# Mutating a minibinder against ribosome-binding factor A

The target is a Methanomethylovorans protein annotated as ribosome-binding factor A, or possibly one domain of it. Its binding site combines a helical face, an exposed strand and the loops around them.

Target sequence: MSTLSPLYDEKLQQIKAILLETFAGEDVRIIRIDLDKRGYSHNSTEIAIGILSRSQGDRKKLIDSMEKIGKINFPYTMDLIDLSRVSESLRAQLLEDGEVWKDWK

Starting minibinder, 77 residues: SLAEELFDLSANAFDQFIGIDDQPPTEKNKKELSEKLDKISKLQKKYDKLTGADKGVPIKFRFLPAFLKVAIRNYIQ

Co-folded model of the target and the binder:
Amino acid sequence: MSTLSPLYDEKLQQIKAILLETFAGEDVRIIRIDLDKRGYSHNSTEIAIGILSRSQGDRKKLIDSMEKIGKINFPYTMDLIDLSRVSESLRAQLLEDGEVWKDWK
Amino acid sequence: SLAEELFDLSANAFDQFIGIDDQPPTEKNKKELSEKLDKISKLQKKYDKLTGADKGVPIKFRFLPAFLKVAIRNYIQ
Repeated sequence: MSTLSPLYDEKLQQIKAILLETFAGEDVRIIRIDLDKRGYSHNSTEIAIGILSRSQGDRKKLIDSMEKIGKINFPYTMDLIDLSRVSESLRAQLLEDGEVWKDWK
Repeated sequence: SLAEELFDLSANAFDQFIGIDDQPPTEKNKKELSEKLDKISKLQKKYDKLTGADKGVPIKFRFLPAFLKVAIRNYIQ
């Protein structure tokens, strides 16, 4: 239903805010990944976010963000992907059409 | 904690698969990945119950991303 777009955007902004706060001061990219465009998902109730770090991924920050996001009342399923651990080929595919939420600084 | 155990096991399965996904399957790798997927699935269900995600209100987190789970199952098939 088209009337759900404002609620979806509100919840997506909550997720984005948590990630930006959790990874504040980190030299990372945060990208919203379109898994449907890549054929990995055909379910519009799924969200995929990638974190790409110049150093090794931060296990503590990833777990902390998962626990904070997990409190959002939103009937969606979420994948939080450590892009630093995937192959270069897969990383390039996932990043090609992704929406950048945070870039290198 | 259960979140840490799920994270670590999922990361371990992820690391194993990424290191071998372009090689012919071996029975050792099939067995190891299959056992890890089974354990992750059981722990994920426990996590969903403890957090209430199985009741359809809070966002459901998958510690092993869905696309990777599918790729691993195709490898061990």

The binder's first helix lies against target residues R59 to M66 and reaches R85 and V86. A binder loop, V57 to P65, pairs with the target backbone between I72 and M78 before leading into helix 3.

All structures and outcomes here are computed, with binding judged from predicted complexes and never measured. Each variant is made from, and compared with, the parent sequence, meaning the best design so far.

## 1. F14L+D15E

The F14L+D15E variant is predicted to bind about as tightly as the parent sequence. F14 rests on target V86, whereas leucine only grazes R85 and V86. E15 fails to keep the salt bridge to target R85, and binder F7 loses contact with target I63 and M66. These losses appear to cost little, and the parent is kept.

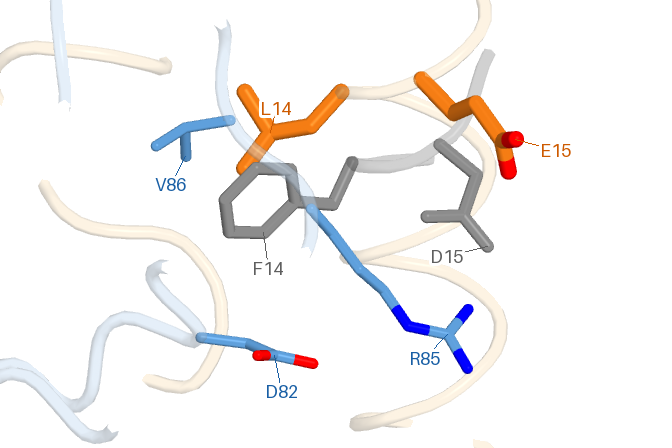
F14L+D15E beside target D82, R85 and V86, with old side chains in gray, new ones in orange and target residues in blue. In every panel, a dashed line is a polar contact in that particular model; the description keeps to bonds found in a majority of the models.

## 2. A11Q+D15S

Set against the parent sequence, A11Q+D15S is indistinguishable in predicted binding. A11 hardly reaches target R85, but the longer glutamine lies against it and forms a hydrogen bond. Meanwhile, S15 gives up the salt bridge to that arginine. One polar contact may be replacing another. Neither mutation is carried forward.

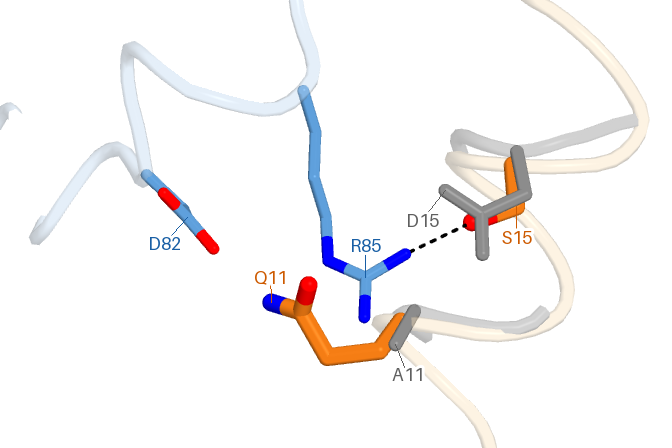
A11Q+D15S with target D82 and R85.

## 3. I59V+P65R

The I59V+P65R mutations compromise predicted affinity and are dropped. In the parent, I59 nestles against target I69, G70 and M78, while P65 sits on target D79 and I81. The variant cannot be placed reliably, so its contacts are unknown. Valine may underfill a hydrophobic patch, or losing proline may loosen the loop.

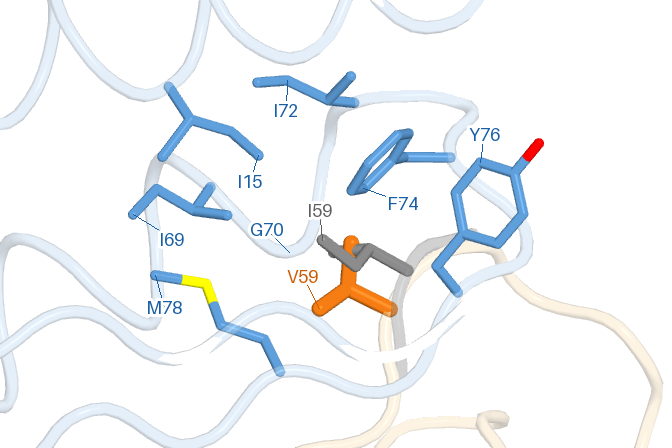
I59V among target I15, I69, G70, I72, F74, Y76 and M78.

## 4. F14M+D15E

The binder bearing F14M+D15E performs like the parent sequence in the predictions. Position 14 trades phenylalanine's contact with target V86 for methionine's with R85, and this time E15 preserves the salt bridge to R85. The exchange seems roughly even, and the parent stays.

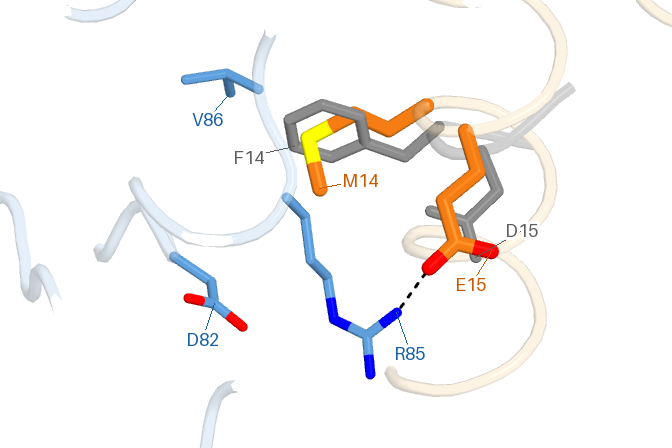
F14M+D15E near target D82, R85 and V86.

## 5. E4Q+F7D

The E4Q+F7D variant is expected to bind less tightly than the parent sequence and is set aside. In the parent, E4 leans on target R59, and F7 covers target R59, L62, I63 and M66. No dependable complex emerges for the variant. Burying aspartate's charge on this largely nonpolar surface is a plausible penalty, although E4Q may contribute.

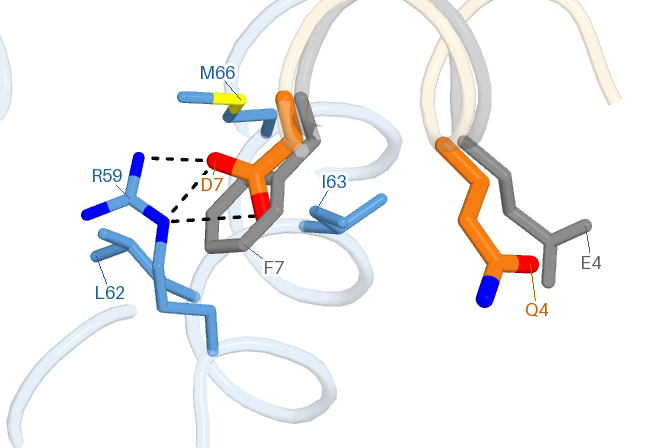
E4Q+F7D with target R59, L62, I63 and M66.

## 6. F7M+D15P

Compared with the parent sequence, F7M+D15P shows equivalent modelled binding. Methionine keeps F7's contacts with target R59, L62 and I63, though not M66, suggesting that an aromatic ring is optional here. P15 loses the salt bridge to target R85. Several backbone hydrogen bonds also disappear, while binder R62 gains one to target L80. The parent is retained.

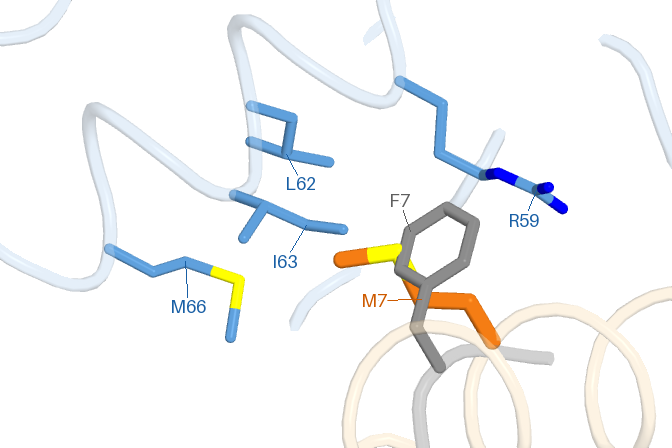
F7M against target R59, L62, I63 and M66.

## 7. A3N+K60D

The A3N+K60D mutations lower computed affinity and are not kept. N3 hydrogen-bonds to target E67, which alanine only brushes. D60 still touches target T77 and pairs with the backbone of M78, but loses lysine's backbone bond to Y76. Binder R62 also swaps its salt bridge with target E46 for a hydrogen bond to T45. Aspartate is poorly suited to strand-like pairing, which may explain the decline, though its effect is not isolated.

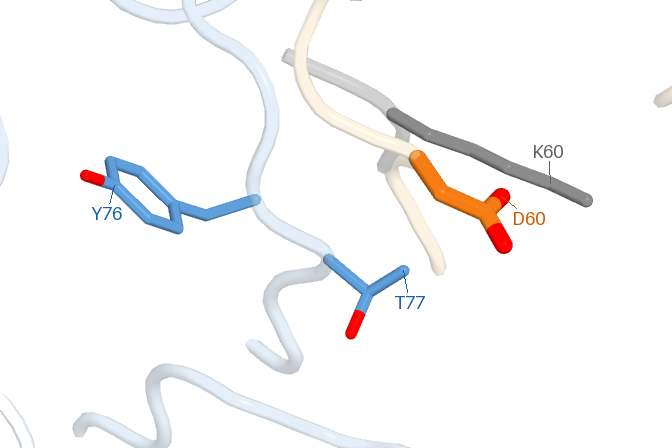
K60D beside target Y76 and T77.

## 8. V57I+K60L

The binder carrying V57I+K60L is predicted to match the parent sequence, which stays in place. I57 loses valine's contact with target N73 but holds the backbone bond to F74. L60 preserves the bonds to target Y76 and M78 and the packing against T77, so positive charge seems unnecessary here. Binder R62 again swaps target E46 for T45, making that swap an unlikely sole cause of the previous decline.

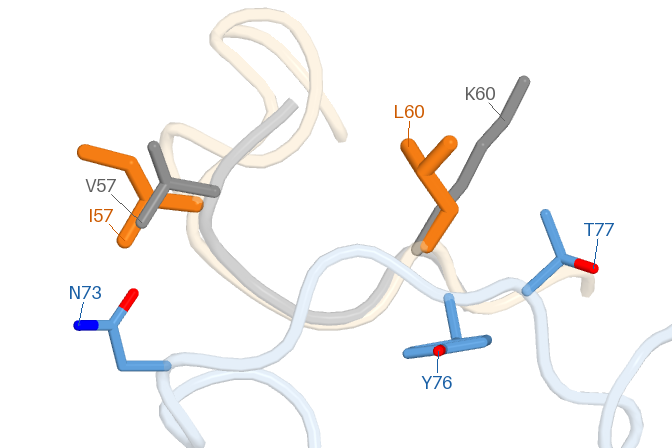
V57I+K60L with target N73, Y76 and T77.

## 9. G56S+K60R

The G56S+K60R variant is modelled as binding about as tightly as the parent sequence. Serine, like glycine, scarcely meets target P75. R60 loses the contact with target T77 but retains the backbone pairing with Y76 and M78, which may matter more. Neither change is adopted.

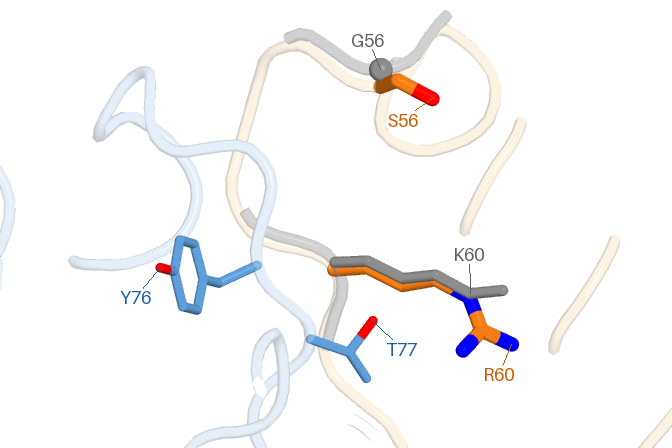
G56S+K60R with target Y76 and T77.

## 10. F61D+F63V

Against the parent sequence, the predicted binding of F61D+F63V is far inferior. The parent's F61 lies among target M66, I69, M78 and L80, and its F63 also covers M66. The variant has no trustworthy placement. Removing both rings while putting a short, charged side chain in a hydrophobic patch probably accounts for the loss, and the pair is discarded.

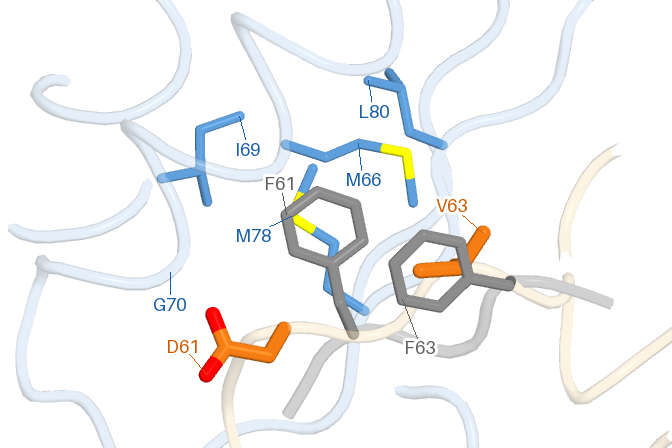
F61D+F63V near target M66, I69, G70, M78 and L80.

## 11. R62N+F67I

The R62N+F67I mutations boost predicted affinity. R62 forms salt bridges with target E46 and D79. Asparagine gives these up, but hydrogen-bonds to D79 and extends the backbone pairing from M78 to L80. Where F67 touches target Y40, I81 and L90, isoleucine meets Y40 and H42.

The binder also shifts: its F7 leaves target R59 and I63 for L80, and its D8 loses the salt bridge to R59. A closer fit along the strand may help, but neither mutation can be credited alone. Both enter the parent sequence.

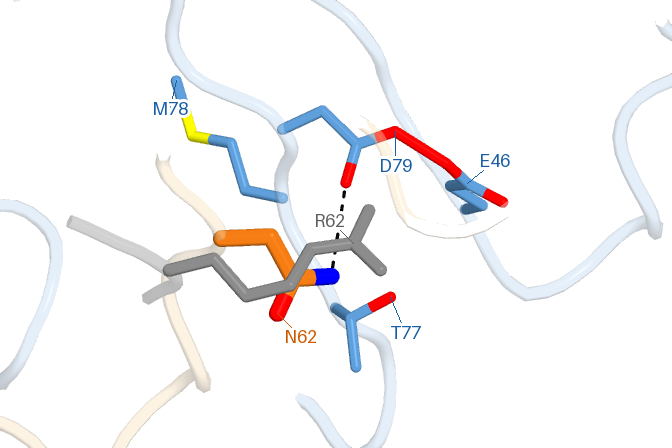
R62N beside target E46, T77, M78 and D79.

## 12. F14M+V57G

The binder bearing F14M+V57G far outperforms the parent sequence in predicted binding. F14, which in this parent lies on target L90 and L94, becomes a methionine against R85. V57 only skims target N73, whereas glycine makes a backbone bond to F74. The binder shifts again, bringing its E4 into a salt bridge with target R59 and its A3 against target E67.

F14M gave no gain in variant 4, but its partner mutation and parent differed, so this does not single out glycine. Both mutations are carried forward.

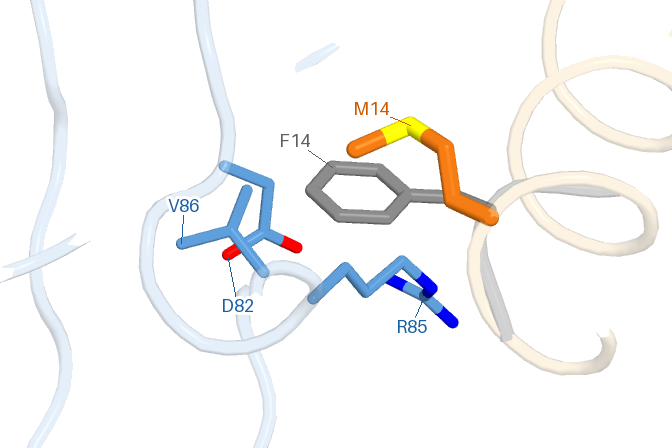
F14M with target D82, R85 and V86, the old binder overlaid on the new pose.

## 13. D15R+D21T

The D15R+D21T variant is predicted to bind less tightly than the parent sequence and is rejected. D15's salt bridge to target R85 and D21's faint contact with target S87 both vanish, and binder A11 loses R85 too. Earlier variants tolerated losing this bridge, so repulsion between the two arginines is a reasonable inference, although D21T or the changed parent could also matter.

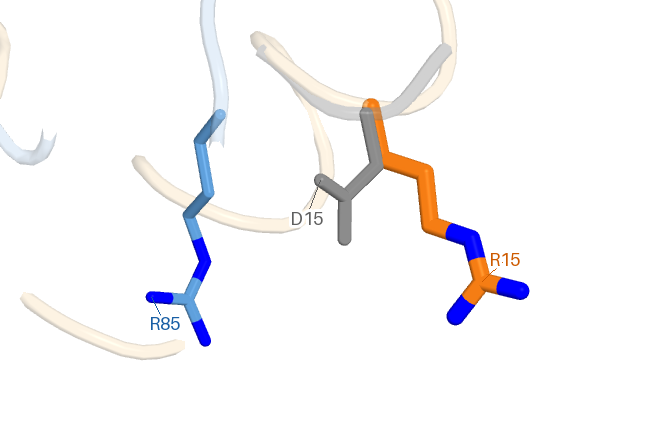
D15R beside target R85.

## 14. M14I+I18N

Set beside the parent sequence, M14I+I18N shows no clear difference in computed binding. Isoleucine takes over methionine's contact with target R85. At binder position 18, packing against target R85 and V86 gives way to a hydrogen bond with the R85 backbone, perhaps an even trade. The parent is unchanged.

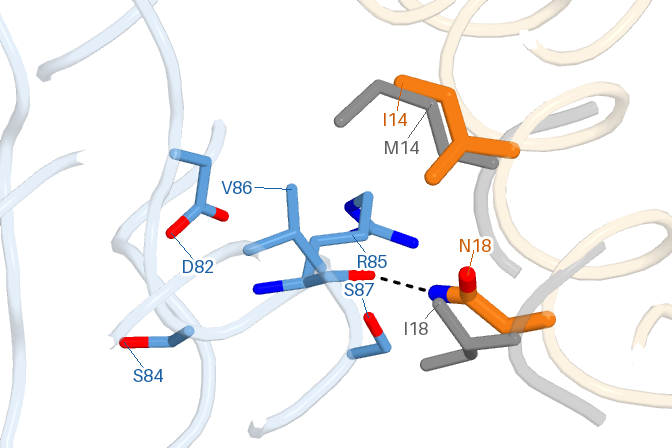
M14I+I18N with target D82, S84, R85, V86 and S87.

## 15. G57I+F61K

The G57I+F61K mutations leave predicted affinity about the same and are not adopted. I57 keeps the backbone bond to target F74, so that bond does not require glycine. F61 touches target M66 and L80, while lysine touches M66 and G70. Unlike aspartate, lysine has a long hydrocarbon stem, which may supply packing while its charge stays near solvent.

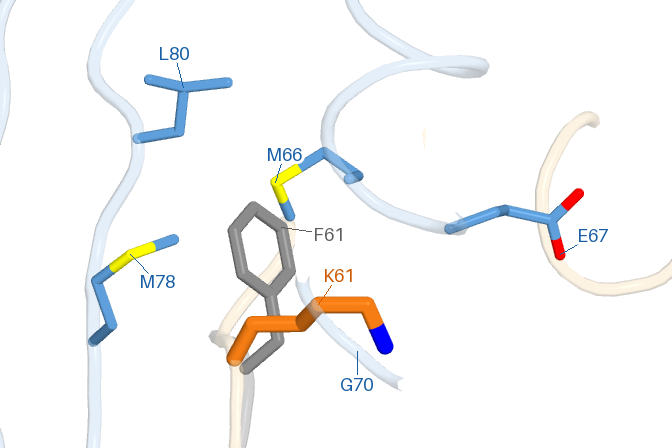
F61K among target M66, E67, G70, M78 and L80.

## 16. I18A+F61V

The binder with I18A+F61V is predicted to outperform the parent sequence. A18 keeps isoleucine's contact with target V86 but releases R85. V61 stays on target M66 and exchanges L80 for I69. Elsewhere, binder D21 gains a hydrogen bond to target S87, and binder A66 meets target T45. The smaller side chains may let neighboring residues settle closer, though their separate effects are unknown. Both join the parent sequence.

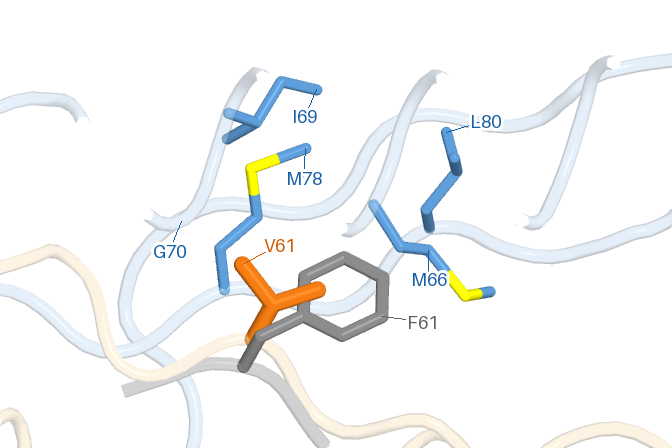
F61V among target M66, I69, G70, M78 and L80.

## 17. K60M+P65M

The K60M+P65M variant is expected to bind more weakly than the parent sequence, which is kept. M60 reproduces lysine's contacts, and M65 adds target L94 to proline's D79 and I81, so the local contacts do not explain the decline. Just beyond them, binder A66 loses target T45, and binder I67 loses its backbone bond to target D79. Proline may help position the start of helix 3.

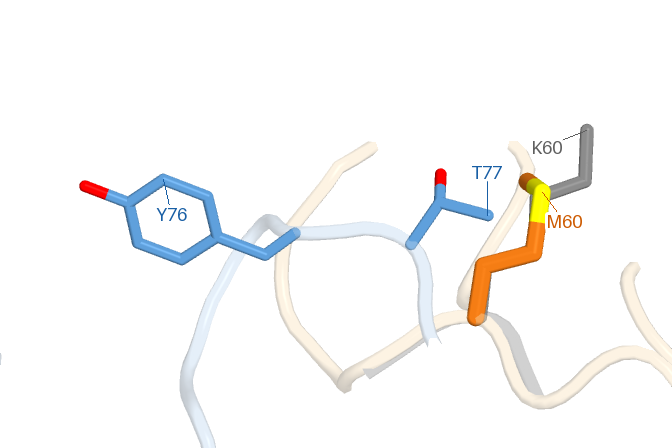
K60M beside target Y76 and T77.

## 18. G57L+P65I

Relative to the parent sequence, G57L+P65I has far poorer predicted binding and is discarded. In the parent, G57 bonds to the backbone of target F74, and P65 rests on target D79 and I81. The variant's placement is too uncertain to read contacts from. Since position 57 has tolerated bulky isoleucine, losing proline is the likelier cause, though leucine cannot be excluded.

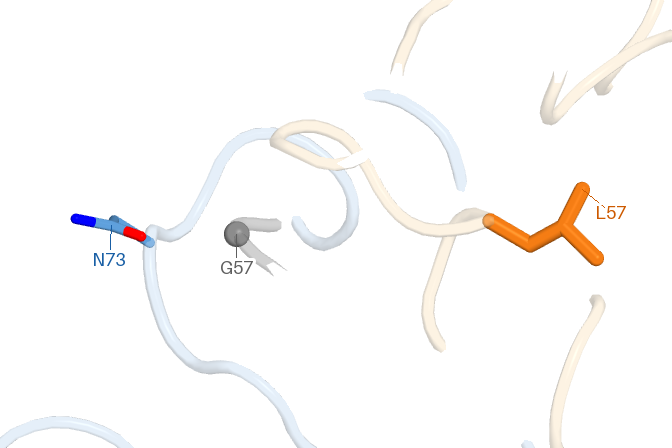
G57L near target N73, with the variant overlaid on the earlier design's pose.

## The resulting design

The best design is variant 16, which carries F14M+I18A+V57G+F61V+R62N+F67I relative to the start. Its predicted binding is far better than the starting design's, and its interface is modelled with confidence.

Final sequence: SLAEELFDLSANAMDQFAGIDDQPPTEKNKKELSEKLDKISKLQKKYDKLTGADKGGPIKVNFLPAILKVAIRNYIQ

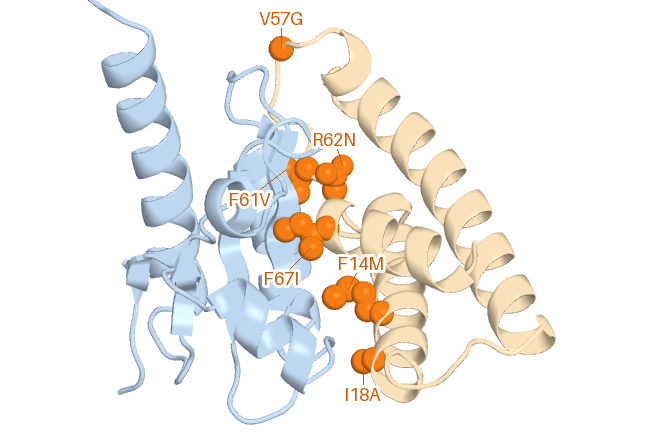
The whole final complex, with the target in pale blue, the binder in pale orange and side chains that differ from the start as orange spheres.

## What this target wants from a binder

The predictions favor a loop whose backbone, at binder positions 57, 59, 60 and 62, pairs with target I72, F74, Y76 and M78. Positions 57 and 60 accept several side chains. Hydrophobic packing comes from binder I59, V61 and F63, around target M66 and I69. In the preferred design, binder N62 hydrogen-bonds to target D79, and P65 leads into helix 3, where binder I67 and L68 together cover target Y40, V86, L90 and L94.

On helix 1, the predictions favor a hydrophobic residue at position 7, with acidic E4 and D8 facing target R59. Near target R85 and V86, the best combination has methionine at 14, aspartate at 15 and alanine at 18, although this region tolerates considerable variation.

Because mutations came in pairs, the warnings are inferences. The predictions argue against aspartate at binder positions 7, 60 or 61, arginine at 15, and possibly smaller side chains at 59 or 63. The most repeated warning concerns binder P65: every variant that replaces it is predicted to bind less well.